Client: A phenylalanine on one of the target's strands sits in this site, beside a helix. The target is the THUMP domain of a probable tRNA sulfurtransferase from Streptococcus agalactiae serotype V: HEVAESLKEIFGIQAFSPSFKVEKNVDTLVKAVQEIMTSVYKDGMTFKITAKRSDHSFELDSRALNHTLGDAVFSVLPNIKAQMKQPDINLKVEIRDEAAYISYED

The starting binder is a nanobody, numbered sequentially along its chain: EVQLVESGGGLVQPGGSLTLSCAASGFTFIPPFMAWYRQAPGKKRELVAGVLRKGLASYMDSVKGRFTISRDNAKNSVYLQMNSLRAEDTAVYYCAANDNLGSGNAYWGQGTLVTVSS

Consultant: That is target Phe20, which meets the nanobody's CDR1 and CDR2 loops. Every structure and outcome here is computed, with nothing measured. Each mutant of the binder is compared with the baseline, the best design so far.

Client: Would you keep or drop leucine 52 to phenylalanine with alanine 57 to valine?

Consultant: Drop it; predicted binding suffers. In CDR2, Leu52 fits against target Phe20, Glu35 and Ile36, while Ala57 only grazes Phe20. A ring may crowd that junction of strand and helix, but the mutant has no reliable pose to confirm it.

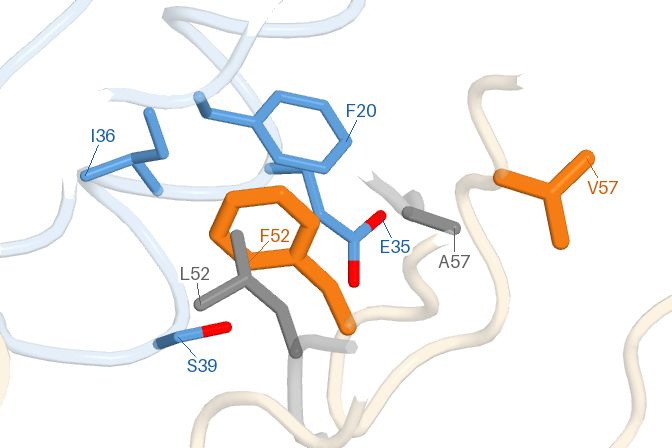
Leucine 52 to phenylalanine and alanine 57 to valine, old side chains gray and new orange, with target Phe20, Glu35 and Ile36 in blue. Each close-up shows one of several predicted models, with close polar atoms joined by dashes; the discussion ignores those that don't recur across predictions.

Client: Does asparagine 100 to aspartate with serine 103 to threonine strengthen or weaken binding?

Consultant: It is predicted to weaken it. In CDR3, Asn100 brushes target Val40 and Tyr104, and Ser103 hydrogen-bonds to target Asp106. The new contacts are uncertain, though a charge beside nonpolar side chains could be costly.

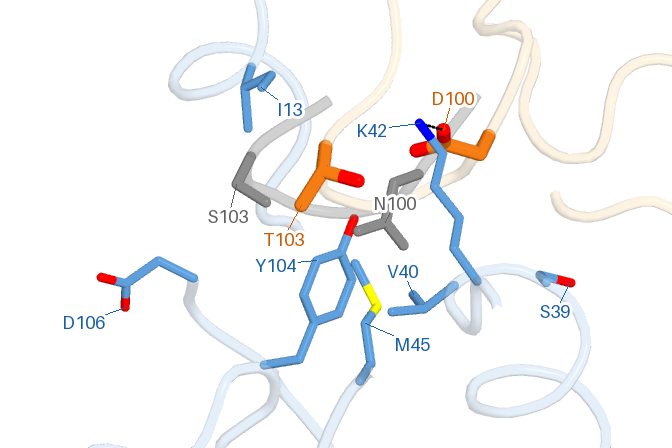
Asparagine 100 to aspartate and serine 103 to threonine, near target Val40, Tyr104 and Asp106.

Client: I only have budget for improvements. Does leucine 52 to phenylalanine with glycine 102 to valine qualify?

Consultant: It doesn't; computed binding goes down, and no clear pose emerges. Gly102 makes a backbone hydrogen bond to target Tyr104, which a branched residue might disturb. Phenylalanine at 52 is again suspect, though again accompanied.

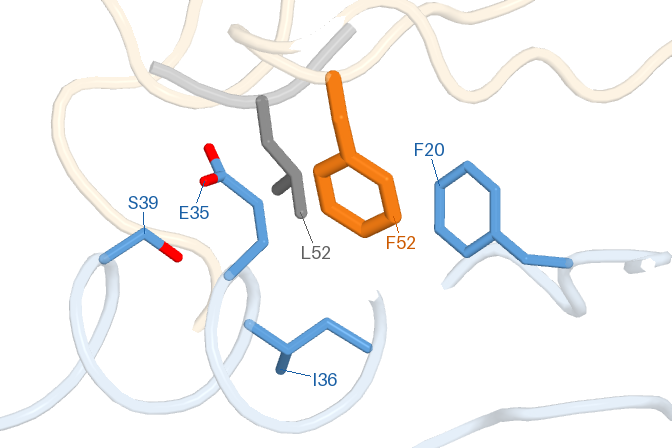
Leucine 52 to phenylalanine, beside target Phe20, Glu35 and Ile36.

Client: With proline 32 to lysine and arginine 53 to leucine, would the complex be more or less stable?

Consultant: More stable in the prediction, so this becomes the baseline. In CDR1, Pro32 hardly reaches target Ser39, whereas Lys32 rests against it and hydrogen-bonds to the target's Thr38 backbone. Lysine plausibly suits the exposed carbonyls at this helix end. Leu53 gives up arginine's bond to the Ser39 backbone and only skims target Glu35. The binder also shifts, bringing Asn100 to target Tyr41 and Lys42, and bonding Leu101 to Ser39, backbone to backbone.

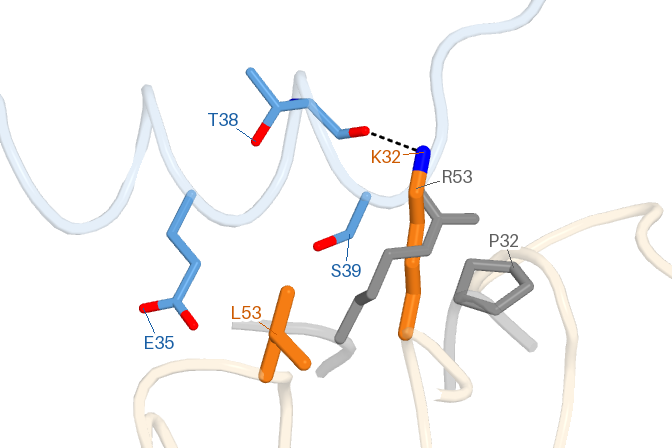
Proline 32 to lysine and arginine 53 to leucine, near target Glu35, Thr38 and Ser39.

Client: Would you keep lysine 54 to leucine, leucine 101 to methionine, glycine 102 to alanine and serine 103 to aspartate?

Consultant: Keep them; predicted binding improves, and all four join the baseline. Leu54 preserves lysine's packing and backbone bond with target Glu35. Flexible Met101 retains leucine's contacts with target Phe20, Ser39, Val40 and Tyr104, and adds Pro18. Ala102 trades a backbone bond to Tyr104 for packing against that ring and Val40. Asp103 forms a salt bridge with target Lys42, replacing a backbone bond. Elsewhere, binder Arg45 meets target Phe11, and Asn100 engages Val40. Better nonpolar coverage and charge pairing may both contribute.

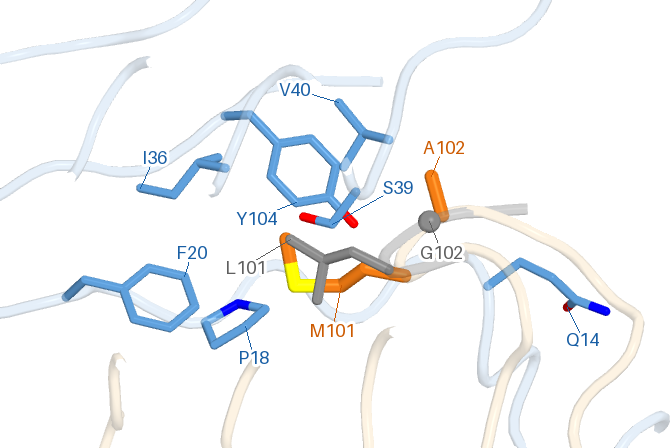
Leucine 101 to methionine and glycine 102 to alanine, near target Phe20, Val40 and Tyr104.

Client: Does alanine 57 to threonine with serine 58 to threonine strengthen or weaken binding?

Consultant: Neither; predicted binding stays about the same, and the baseline stands. Thr57 remains peripheral. Thr58 keeps serine's hydrogen bond to the target's Ser19 backbone and its Phe20 contact. It gains target Pro18 as Met101 loses it, perhaps an even exchange.

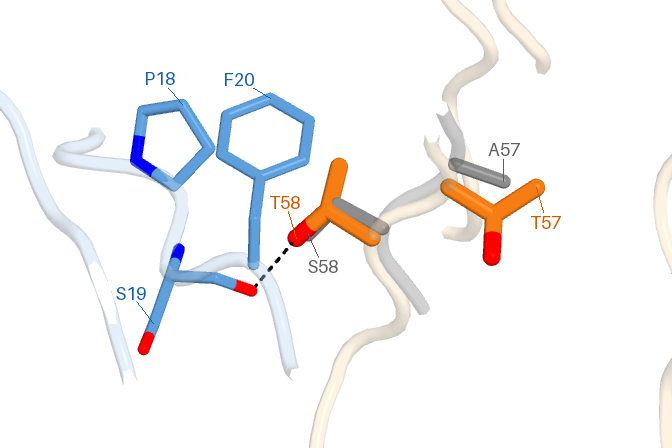
Alanine 57 to threonine and serine 58 to threonine, beside target Pro18, Ser19 and Phe20.

Client: Does lysine 32 to glutamate with asparagine 100 to glutamate merit my budget?

Consultant: It doesn't; predicted binding falls sharply, with no dependable pose. Lys32 bonds to the target backbone at Thr38, and Asn100 at Val40 and Tyr41. Glutamate's side chain cannot donate hydrogen bonds, so it probably suits those carbonyls poorly.

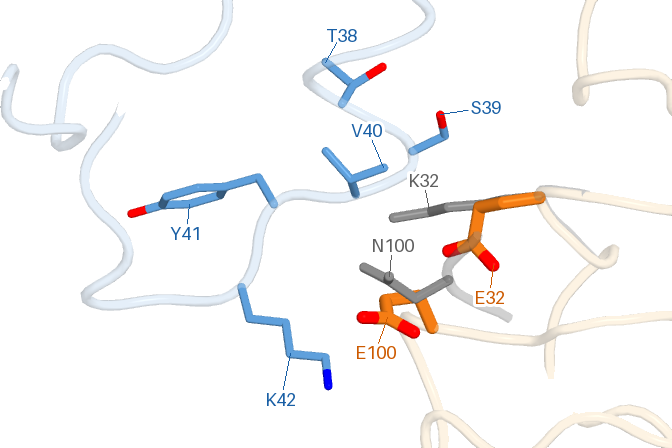
Lysine 32 to glutamate and asparagine 100 to glutamate, overlaid on the baseline pose near target Thr38, Val40 and Tyr41.

Client: Would leucine 52 to valine, glycine 55 to lysine, serine 58 to tyrosine and aspartate 103 to threonine make the complex more or less stable?

Consultant: Far less stable, as modelled. Valine may fall short of target Phe20 and Ile36, tyrosine may crowd Ser19, and threonine cannot form the Lys42 salt bridge. Gly55 lies lightly against target Glu35. Without a trustworthy pose, the cause stays open.

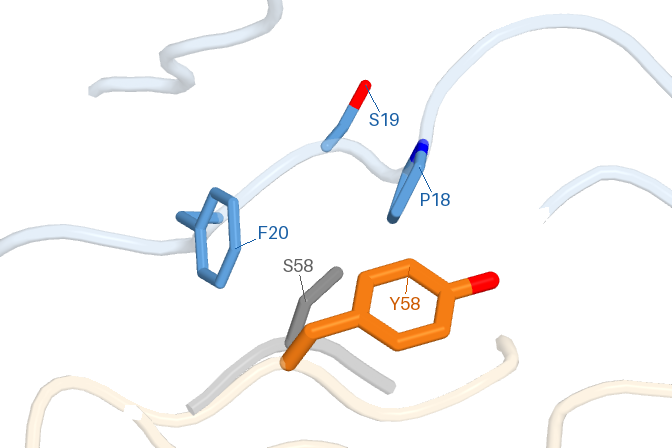
Serine 58 to tyrosine, beside target Pro18, Ser19 and Phe20.

Client: Keep or drop lysine 32 to glutamine, leucine 52 to tyrosine, methionine 101 to tyrosine and asparagine 105 to tyrosine?

Consultant: Drop them; expected binding suffers badly, and the placement is uncertain. Leu52 and Met101 both meet target Phe20, where rigid rings may not fit. Glutamine removes the charge near target Thr38, while Asn105 has no consistent contact to lose.

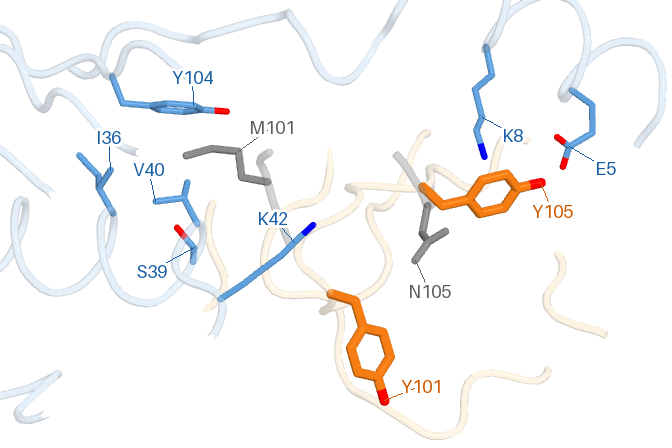
Methionine 101 to tyrosine and asparagine 105 to tyrosine, overlaid on the baseline pose near target Lys8, Val40 and Tyr104.

Client: Do glycine 55 to asparagine, leucine 56 to tryptophan, serine 58 to asparagine and aspartate 103 to phenylalanine strengthen or weaken binding?

Consultant: They are predicted to weaken it greatly, leaving no convincing pose. Leu56 nestles among target Phe20, Ala32 and Ile36, where tryptophan may be too large. The mutant also removes the acid facing target Lys42 and the hydroxyl facing Ser19.

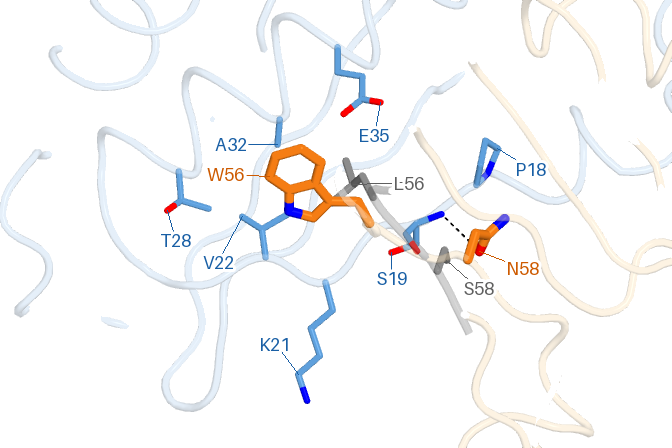
Leucine 56 to tryptophan and serine 58 to asparagine, near target Ser19, Val22 and Ala32.

Client: Do lysine 32 to proline, methionine 101 to leucine, alanine 102 to glycine and glycine 104 to aspartate qualify for funding?

Consultant: They don't; computed binding drops steeply. Three are reversions, removing lysine's reach to target Thr38, methionine's flexibility and alanine's methyl against Val40. The fourth puts an acid where binder Gly104 grazes target Lys8. The new contacts are unresolved, so blame can't be divided.

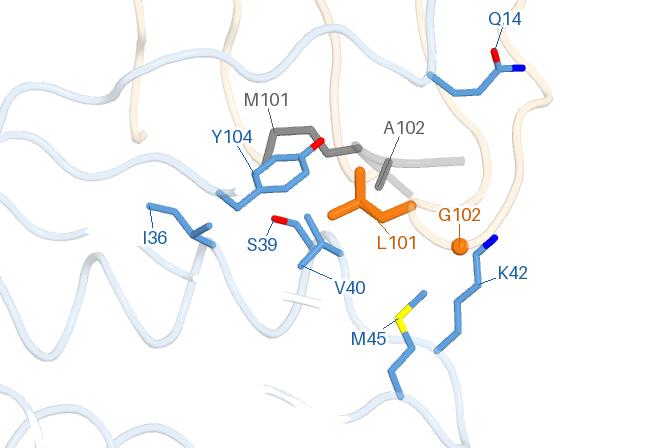
Methionine 101 to leucine and alanine 102 to glycine, overlaid on the baseline pose near target Ser39, Val40 and Tyr104.

Client: Is the complex more or less stable with leucine 56 to methionine and alanine 102 to glutamine?

Consultant: Much less stable, by prediction, with no settled pose. Methionine may fill the space by target Phe20 and Ile36 less snugly than branched leucine. Glutamine puts a long polar group where a methyl meets target Val40 and Tyr104.

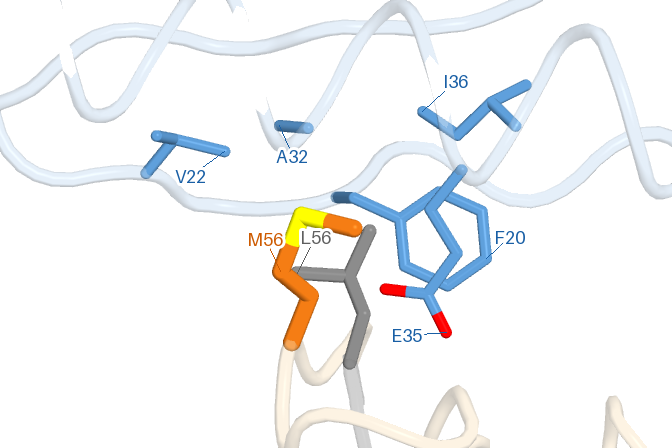
Leucine 56 to methionine, among target Phe20, Ala32 and Ile36.

Client: Does serine 58 to leucine with glycine 104 to serine strengthen or weaken binding?

Consultant: It is predicted to weaken it. Leu58 touches target Pro18 and Phe20 but loses the Ser19 hydrogen bond, and Ser104 finds no lasting partner. The binder shifts, parting Arg45, Met101 and Trp108 from target Phe11, Pro18 and Ile13, respectively. Packing seems a poor substitute for that hydroxyl.

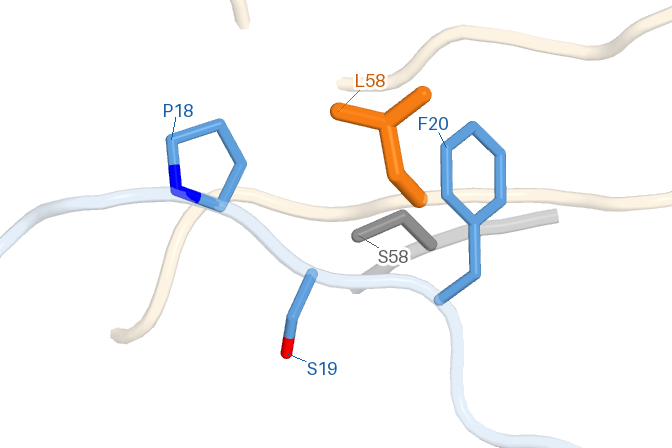
Serine 58 to leucine, beside target Pro18, Ser19 and Phe20.

Client: Is leucine 52 to asparagine with aspartate 103 to glutamate worth my budget?

Consultant: No; modelled binding goes far down. Asparagine would put a polar amide against target Phe20 and Ile36. Glutamate keeps the charge for target Lys42 but may overreach. Both are inferences, since the pose is unreliable.

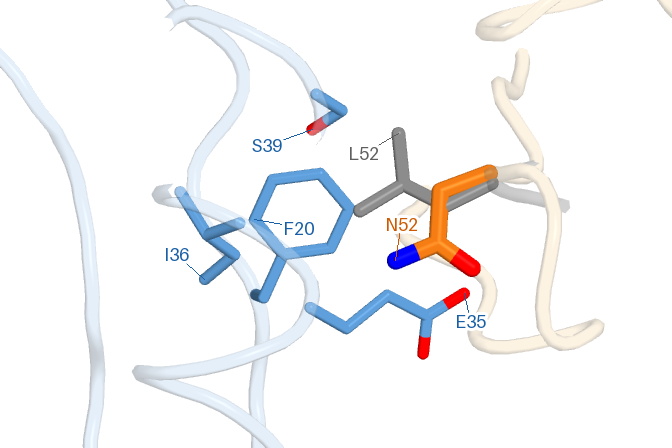
Leucine 52 to asparagine, overlaid on the baseline pose near target Phe20, Glu35 and Ile36.

Client: Would leucine 54 to histidine with methionine 101 to tyrosine raise or lower stability?

Consultant: Predicted stability is far lower, with no firm placement. Position 54 accepts lysine or leucine against target Glu35, so suspicion leans toward tyrosine crowding Met101's space between target Phe20, Val40 and Tyr104. Histidine could still contribute.

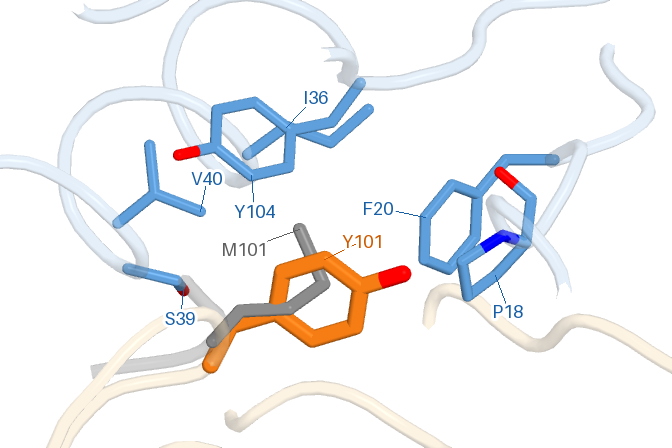
Methionine 101 to tyrosine, among target Phe20, Val40 and Tyr104.

Client: Would you keep or drop serine 58 to threonine with glycine 104 to lysine?

Consultant: Keep it; predicted binding improves greatly, making this the baseline. Thr58 holds target Ser19 and Phe20 and adds Pro18. Lys104 merely brushes target Phe11, where glycine brushes Lys8. Binder Leu52 gains target Ser39 and Gly55 bonds to target Glu35, while Arg45 loses Phe11 and Met101 loses Pro18. Because Thr58 brings no gain alongside Thr57, Lys104 or the pairing may matter, but the contacts don't explain so large a change.

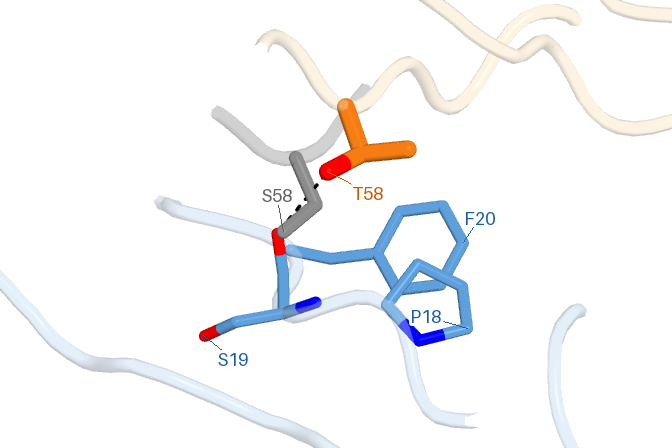
Serine 58 to threonine, beside target Pro18, Ser19 and Phe20.

Client: Which design is best overall?

Consultant: That one, with a confidently modelled interface and far better predicted binding than the start. It carries Lys32, Leu53, Leu54, Thr58, Met101, Ala102, Asp103 and Lys104: EVQLVESGGGLVQPGGSLTLSCAASGFTFIPKFMAWYRQAPGKKRELVAGVLLLGLATYMDSVKGRFTISRDNAKNSVYLQMNSLRAEDTAVYYCAANDNMADKNAYWGQGTLVTVSS

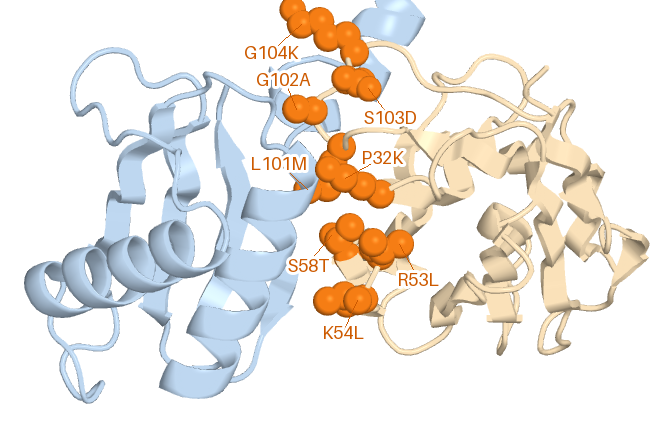
The final complex, target pale blue and binder pale orange, with side chains that differ from the start as orange spheres.

Client: So what does this target want from a binder?

Consultant: Since the mutations come in groups, each preference is an inference. The predictions favor aliphatic side chains around target Phe20: Leu52 and Leu56 toward Ile36, and Met101 toward Val40 and Tyr104, with small Ala102 alongside. Binder position 58 favors a small hydroxyl side chain for the target's Ser19 backbone.

Around that core, they favor hydrogen-bond donors, Lys32 and Asn100, at the target helix's end, Asp103 opposite target Lys42, and a CDR2 backbone that bonds to target Glu35. Lys104 is worth retaining, though its role is unclear. They disfavor aromatic rings at binder positions 52, 56, 58 and 101, acids at 32 and 100, and replacing Leu52, Leu56 or Asp103, even with similar residues.